User: How does an antibody grip a surface where small greasy patches sit among charged groups, amides and exposed backbone, all competing with water? The target is a thioredoxin from Planctomycetia.

Target: MTRGPGTCPASLPRSASVESVPLSSSPANTQPTEADSGPALVYADDSNFDEVVLQAKGPVLVDFYADWCGPCQQLAPVLERVSQDLTEGRIVKVNVDQNPQLAARYNIQALPTLLVFVDGQVVQKAMGMQSEQEIRSLLQ

Starting antibody Fv: VH: EVQLQQSGPELVKPGASVKISCKASGYTFTDHAMNWVKQSHGKNLEWIGLITTSKGTTRYNQKFKGKATLTVDKSSRTAYMELLSLTSEDSAVYYCARLGSVGSAMAVWGAGTTVTVSS VL: DIQMTQTTSSLSASLGDRVTISCRASQDISDYLHWYQQKPDGTVNLLIFYADELQSGVPSRFSGSGSGTDYSLTISNLEQEDIATYFCQQSLLFPWTFGGGTKLEIK

A model of the two together, with the target as the first chain:
């Protein structure tokens, strides 16, 4: 049973065959943000997650997503809009198909899953489609 | 195993302050944020706020801004809450509670610290 | 703030009974709903998180259900140790808020 409205299972059922359509508009290996404020929206993988999420200053909202997930596709432009005027914090996107170890580490069972990190600690979790107002509240 | 040991009961006068402690054991202190919860009249639970134990960043329920101050001491694996300008309405049991691994659920609770404000 | 309502403040049942405790949110909380048990001595345990996931070490006679604004905790085969007050709590939006509690007694 998927959790929350507008969610996908984090892994596809064994009997379901879904052709992966690469809808990525951003590179999988992002340019890691060093210790400064950096870009407000970045993509993370196993190699840069510690730097861009766990060691980041301010709150970090991490969107665990997959390219085939409709609600994830609907959430993406909302995250882009929020990122454009963030005064504090960062949005990080993690593709669960490309980063299964990160998805397992945080027990991601439904997509999208939003985790809020502060000082490297998960302090809040939201699942499924979120409104722009809800996303801004998670970052406060 | 995982335990949160809270300081003992406090009897304080109106207008004073009190600082209560929550010592953690059985896990890596800096991996999990600490919450504080107020229970009034043995019934009503109110979330006061949370503090990250790695760097001490706080988030407060607006109702408790100016009333409660959350801090941590990593070397002693202890979280603290200071209550300021006490009134009789601050008489309650105060719990510390640690987030679980997935966040947002308070998986481990202390036994509570009773604060009694009396003239 | 999201209000959490437990309309039943106390409930009496017999050993072996199936008991259901209800919780309603003032808005859709998308299964960000947790259940806690507070024993008479004040000890608080997490029972259920995210509406229906059982916390490790909690007996399987406890289960959670519901969605949207309406959630329930069910205790099947009630035992003496289940005498407690049960609270729901939402974690969708800060500030996190609790229901008023439902005290369960064995008659």
């Amino acid at each position: 049973m998927t959790r929350g409205p507008g969610t996908c299972p984090a892994s596809l059922p064994r009997s379901a065959s879904v052709e992966s359509v690469p809808l990525s508009s951003s590179p999988a290996n992002t340019q890691p943000t060093e210790a400064d404020s950096g870009p407000a929206l970045v993509y993370a993988d196993d190699s840069n997650f510690d730097e861009v999420v766990l060691q980041a200053k301010g709150p970090v909202l991490v969107d665990f997503y997959a390219d085939w997930c409709g609600p994830c596709q609907q959430l993406a432009p909302v995250l882009e809009r929020v990122s454009q005027d963030l005064t504090e914090g960062r949005i990080v996107k993690v593709n669960v198909d490309q980063n299964p170890q990160l998805a397992a580490r945080y027990n991601i069972q439904a997509l999208p899953t939003l985790l809020v990190f502060v000082d490297g600690q998960v302090v809040q979790k939201a699942m499924g489609m979120q409104s722009e107002q809800e996303i801004r509240s998670l970052l406060q | 195993e995982v335990q949160l040991q809270q300081s003992g009961p406090e009897l304080v006068k109106p207008g004073a302050s009190v600082k209560i402690s929550c010592k953690a054991s059985g896990y890596t202190f800096t991996d999990h944020a600490m919450n504080w919860v107020k229970q009034s009249h043995g019934k009503n639970l109110e979330w006061i706020g949370l503090i990250t134990t790695s760097k001490g960043t706080t988030r407060y329920n607006q109702k408790f801004k100016g009333k409660a101050t959350l801090t941590v001491d990593k070397s002693s694996r202890t979280a603290y809450m200071e209550l300021l300008s006490l009134t009789s309405e601050d008489s309650a049991v105060y719990y510390c509670a640690r987030l679980g691994s997935v966040g947002s659920a308070m998986a481990v609770w202390g036994a509570g610290t009773t604060v009694t404000v009396s003239s | 703030d999201i209000q959490m309502t437990q309309t039943t403040s106390s409930l009496s049942a017999s050993l072996g009974d199936r008991v259901t405790i209800s919780c309603r949110a003032s808005q859709d909380i998308s299964d960000y709903l947790h259940w806690y048990q507070q024993k008479p001595d004040g000890t608080v345990n997490l029972l259920i998180f995210y509406a229906d996931e059982l916390q490790s070490g909690v007996p399987s006679r406890f289960s959670g259900s519901g969605s949207g604004t309406d959630y329930s905790l069910t205790i099947s085969n009630l035992e003496q140790e289940d005498i407690a007050t049960y609270f729901c709590q939402q974690s969708l939006l800060f500030p996190w808020t609790f229901g008023g509690g439902t005290k369960l007694e064995i008659k």

Expert: It has to cover the greasy patches while replacing the hydrogen bonds that water supplies. Here the heavy chain starts around target Val118 to Val123, and the light chain around Gln124 to Met127 and Arg3. All structures and binding effects are computed, not measured.

Numbering is sequential along each chain. Residues marked heavy or light are the antibody's, and the rest are the target's. The reference is the best design so far.

User: Does heavy threonine 52 to serine, with light serine 91 to glycine, improve binding?

Expert: No, predicted binding declines. Heavy Thr52 packs against Val118 and Asp119 and hydrogen-bonds to the latter, while light Ser91 only grazes Gln124 and Lys125. The mutant has no reliable pose. Losing threonine's methyl or adding glycine's flexibility could be responsible.

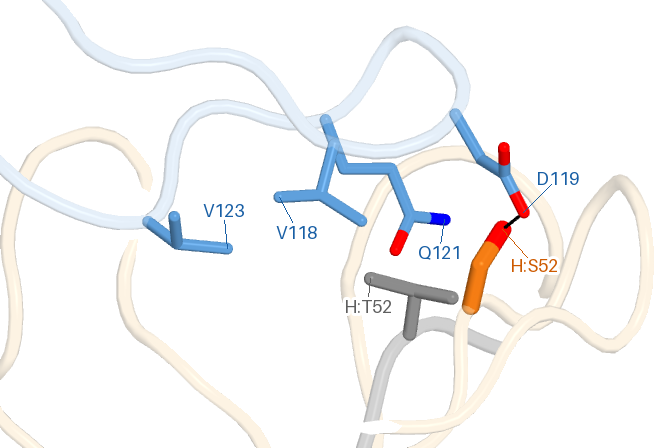
Heavy threonine 52 to serine near Val118 and Asp119, with the old side chain gray, the new one orange and target residues blue. Each close-up shows one of several predicted models, with close polar atoms joined by dashes; the text goes by what most predictions agree on, which may be fewer bonds.

User: Does light tyrosine 32 to tryptophan undermine the reference?

Expert: Yes, it weakens predicted binding. The tyrosine lies against Lys125, Ala126 and Met127, hydrogen-bonding to the backbone of the last two. The mutant's placement is uncertain, but a bulkier ring without the hydroxyl may suit that backbone poorly.

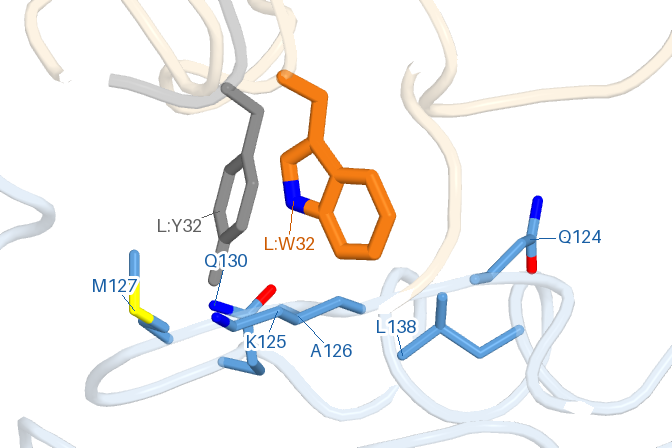
Light tyrosine 32 to tryptophan beside Lys125, Ala126 and Met127.

User: Is the combination of heavy threonine 30 to valine, glycine 56 to leucine and threonine 57 to proline an upgrade?

Expert: No, it's a predicted downgrade. Heavy Thr30 bonds to Gln121 through its backbone, and heavy Gly56 skirts Asp119. Heavy Thr57 touches Val118 and bonds to Asp119 through both backbone and side chain. Proline lacks the NH and hydroxyl for that, though with no trustworthy pose, any of these mutations could be at fault.

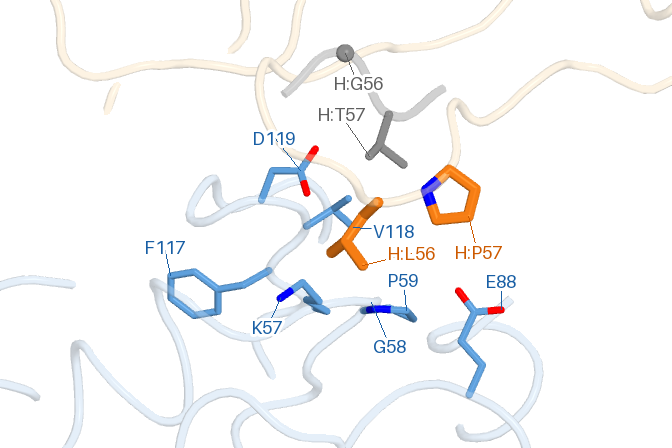
Heavy glycine 56 to leucine and threonine 57 to proline near Val118 and Asp119, laid onto the earlier design's pose.

User: Does heavy threonine 57 to serine, with light leucine 92 to serine, hold the target more tightly?

Expert: Seemingly yes, by prediction, and this mutant becomes the reference. Heavy Ser57 gives up the Val118 packing but keeps the hydrogen bonds to Asp119. Light Ser92 retains leucine's backbone bond to Gln124. These contacts don't explain the gain or show which mutation supplies it.

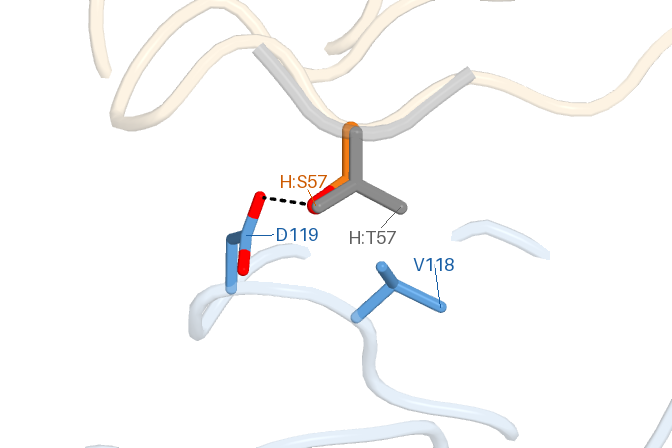
Heavy threonine 57 to serine beside Val118 and Asp119.

User: True or false: light glutamate 53 to tyrosine, with light phenylalanine 94 to aspartate, changes binding very little.

Expert: False; predicted binding deteriorates sharply. In the current reference, light Glu53 just brushes Gln109, as light Phe94 does Val123 and Gln124. The mutant cannot be placed with confidence. A charge beside a valine may be costly, but such faint contacts explain little.

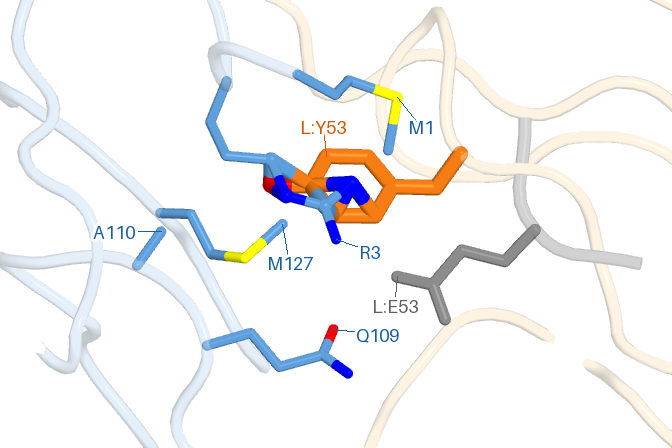
Light glutamate 53 to tyrosine near Arg3, Gln109 and Met127.

User: Does heavy threonine 30 to serine improve on the reference?

Expert: No, predicted binding is on a par, so the threonine stays. Both residues bond to Gln121 through their backbone, which probably makes the methyl dispensable.

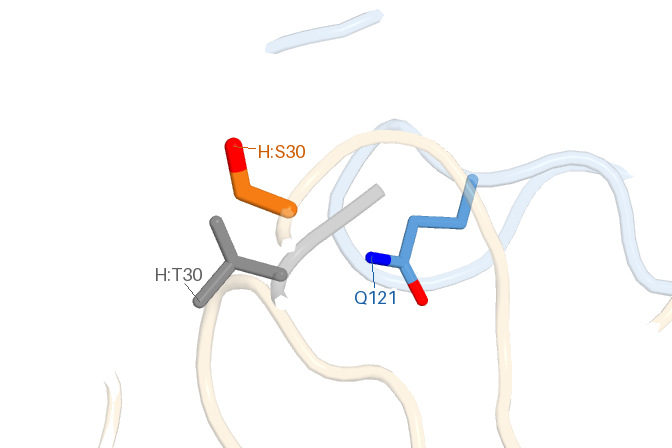
Heavy threonine 30 to serine beside Gln121.

User: Do heavy threonine 53 to glutamine, heavy serine 54 to tyrosine and light aspartate 52 to tyrosine together undermine the reference?

Expert: Yes, severely, in the prediction. Heavy Thr53 holds Gln121 by backbone and side chain, heavy Ser54 bonds to the Asp119 backbone, and light Asp52 rests against Met1. No dependable pose emerges. Larger side chains may disrupt these close polar contacts, though their effects can't be separated.

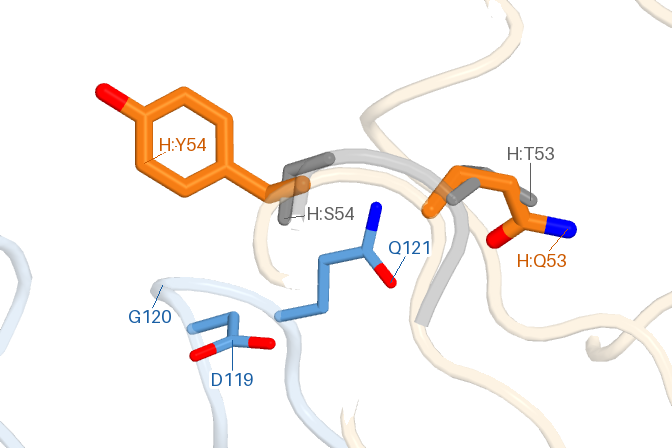
Heavy serine 54 to tyrosine and threonine 53 to glutamine near Asp119 and Gln121, laid onto the earlier design's pose.

User: Is light glutamate 53 to tyrosine an upgrade by itself?

Expert: No, it's a predicted downgrade with an uncertain pose, which glutamate's faint contact with Gln109 doesn't explain. The drop is smaller than when light Asp94 accompanies it, suggesting that the aspartate does harm of its own.

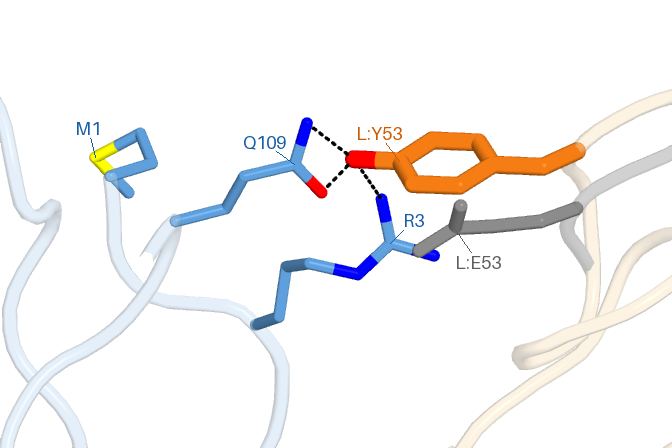
Light glutamate 53 to tyrosine near Met1, Arg3 and Gln109.

User: Does a mutant with heavy threonine 52 to tyrosine, threonine 53 to asparagine and serine 104 to tyrosine hold on more tightly?

Expert: Seemingly not; its predicted grip loosens greatly. The threonines engage Val118, Asp119 and Gln121, while heavy Ser104 sits at the fringe of Val123 to Lys125. The new rings may crowd this strand, but the pose is too doubtful to tell.

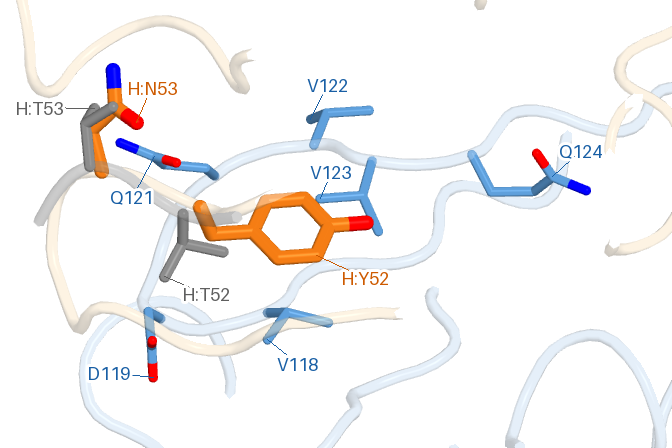
Heavy threonine 52 to tyrosine and threonine 53 to asparagine near Val118, Asp119 and Gln121, laid onto the earlier design's pose.

User: True or false: combining heavy serine 54 to asparagine, light tyrosine 32 to glutamine and light glutamate 53 to tyrosine changes binding very little.

Expert: False; predicted binding improves greatly, making this the reference. Heavy Asn54 keeps the bond to the Asp119 backbone and adds packing against Gln121. Light Gln32 trades tyrosine's contacts along Lys125 to Met127 for a hydrogen bond to Gln130. Light Tyr53 bonds to Arg3 and lies against it and Met127.

Elsewhere, heavy Arg59 bonds to the Ser137 backbone, light Ser92 bonds to Glu134, and light Tyr50 meets Ala126. No single mutation can take the credit. Since light Tyr53 fares poorly alone, it may need the room left by light Tyr32.

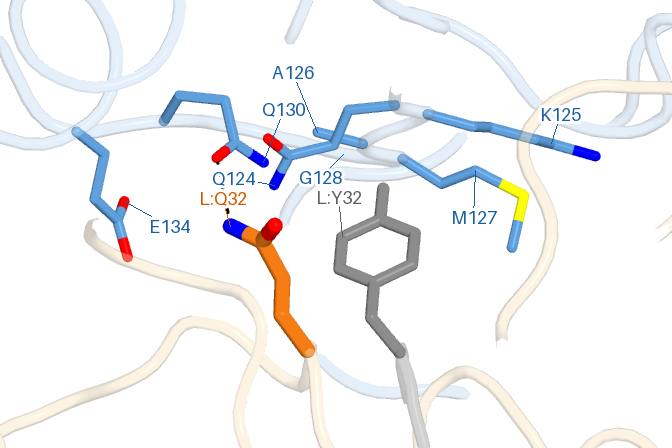
Light tyrosine 32 to glutamine near Lys125, Met127 and Gln130.

User: Does heavy threonine 53 to isoleucine improve binding?

Expert: No, predicted binding declines steeply. The backbone bond to Gln121 survives, but isoleucine cannot make the side-chain one. Heavy Asn54 gains a backbone bond to Gln121 while heavy Ala33 loses its own, and light Gln32 releases Gln130. The hydroxyl appears to help organize this network.

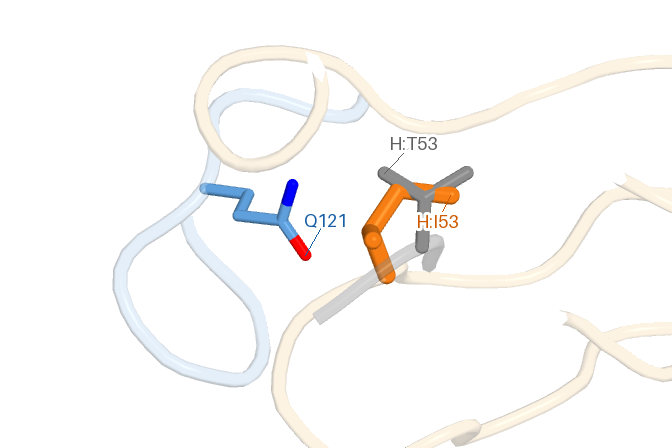
Heavy threonine 53 to isoleucine beside Gln121.

User: Does heavy threonine 52 to serine, on its own, undermine the reference?

Expert: Yes, the predicted loss is large. Serine still bonds to and touches Asp119 but no longer reaches Val118. Light Gln32 gains contact with Ala126, yet heavy Arg59 loses Ser137, light Tyr50 loses Ala126, and light Tyr53 loses Met127. Threonine's methyl seems to help seat the whole antibody.

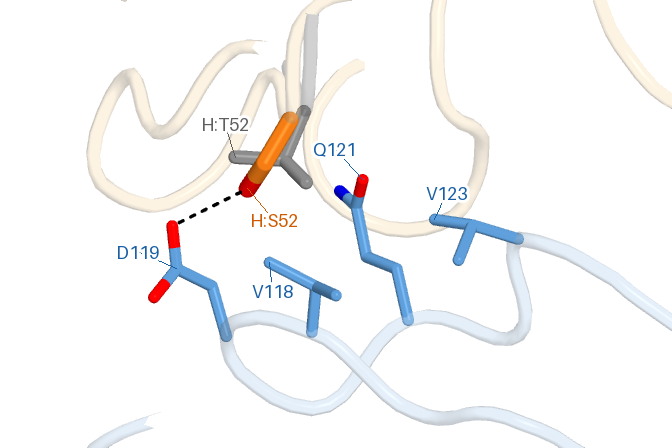
Heavy threonine 52 to serine near Val118, Asp119 and Val123.

User: Is heavy alanine 33 to valine, with light glutamine 32 to tryptophan, an upgrade?

Expert: No, it's a major predicted downgrade. Heavy Val33 packs against Gln121 and Val123 but loses alanine's backbone bond to Gln121. Light Trp32 exchanges the Gln130 bond for packing on Lys125 and Ala126. Contacts with Gln133, Glu134 and Ser137 also go. Added bulk apparently cannot replace those interactions, though either mutation could be responsible.

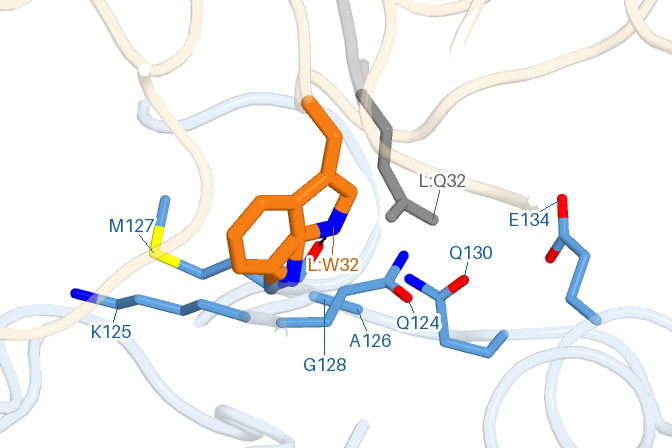
Light glutamine 32 to tryptophan near Lys125, Ala126 and Gln130.

User: Does light aspartate 31 to asparagine hold on more tightly?

Expert: Seemingly yes, by a wide predicted margin, so it is kept. The aspartate hardly reaches Arg3 and Gly4, whereas asparagine packs against Pro5. Light Gln32 shifts from Gln130 to bond with the Met127 backbone and touch Ala126, which light Tyr50 leaves. A neutral amide may be easier to shield from water here than a charge.

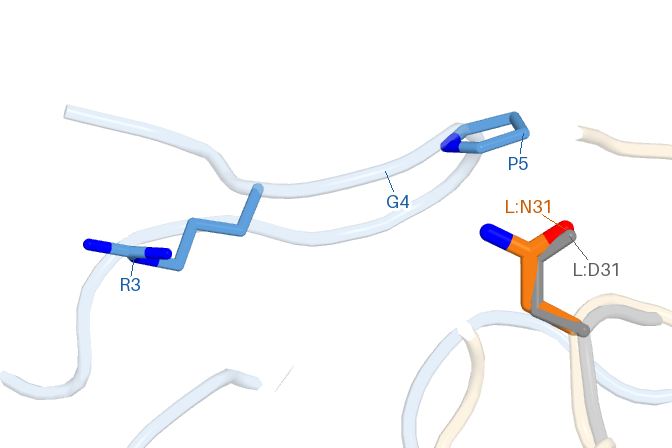
Light aspartate 31 to asparagine near Arg3, Gly4 and Pro5.

User: Which design comes out best, and what does this target want?

Expert: This latest mutant, with a confidently modelled interface and far better predicted binding than the start. It carries heavy Asn54 and Ser57, and light Asn31, Gln32, Tyr53 and Ser92.

Final design: VH: EVQLQQSGPELVKPGASVKISCKASGYTFTDHAMNWVKQSHGKNLEWIGLITTNKGSTRYNQKFKGKATLTVDKSSRTAYMELLSLTSEDSAVYYCARLGSVGSAMAVWGAGTTVTVSS VL: DIQMTQTTSSLSASLGDRVTISCRASQDISNQLHWYQQKPDGTVNLLIFYADYLQSGVPSRFSGSGSGTDYSLTISNLEQEDIATYFCQQSSLFPWTFGGGTKLEIK

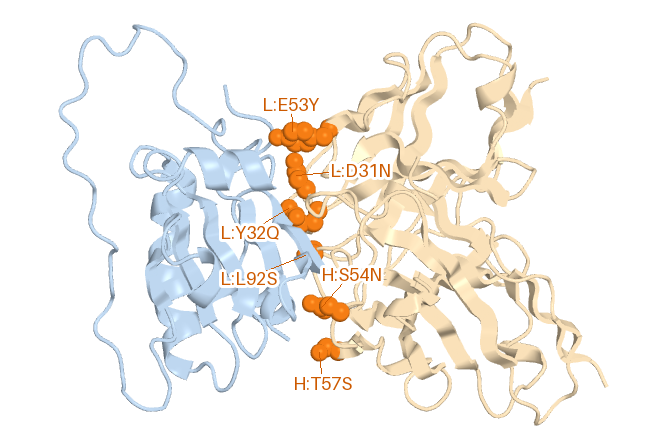
The whole final complex, with the target pale blue, the antibody pale orange and side chains that differ from the start as orange spheres.

The predictions favor compact hydrogen-bonding residues around Asp119 and Gln121. Heavy Thr52 appears to need its methyl for Val118, and heavy Thr53 its hydroxyl for Gln121. Heavy Asn54 and Ser57 add polar contacts, heavy position 30 accepts threonine or serine, and heavy Leu50 and Leu99 cover Val123.

On the light chain, they favor neutral Asn31 beside Pro5. Gln32 at the Met127 backbone, Tyr53 against Arg3 and Met127, and Ser92 at Glu134 are supported only in combination with other mutations.

They disfavor tryptophan at light 32, serine at heavy 52 and isoleucine at heavy 53. Less certainly, they count against aspartate at light 94, valine at heavy 33, and proline or bulky side chains in the heavy loop facing Asp119.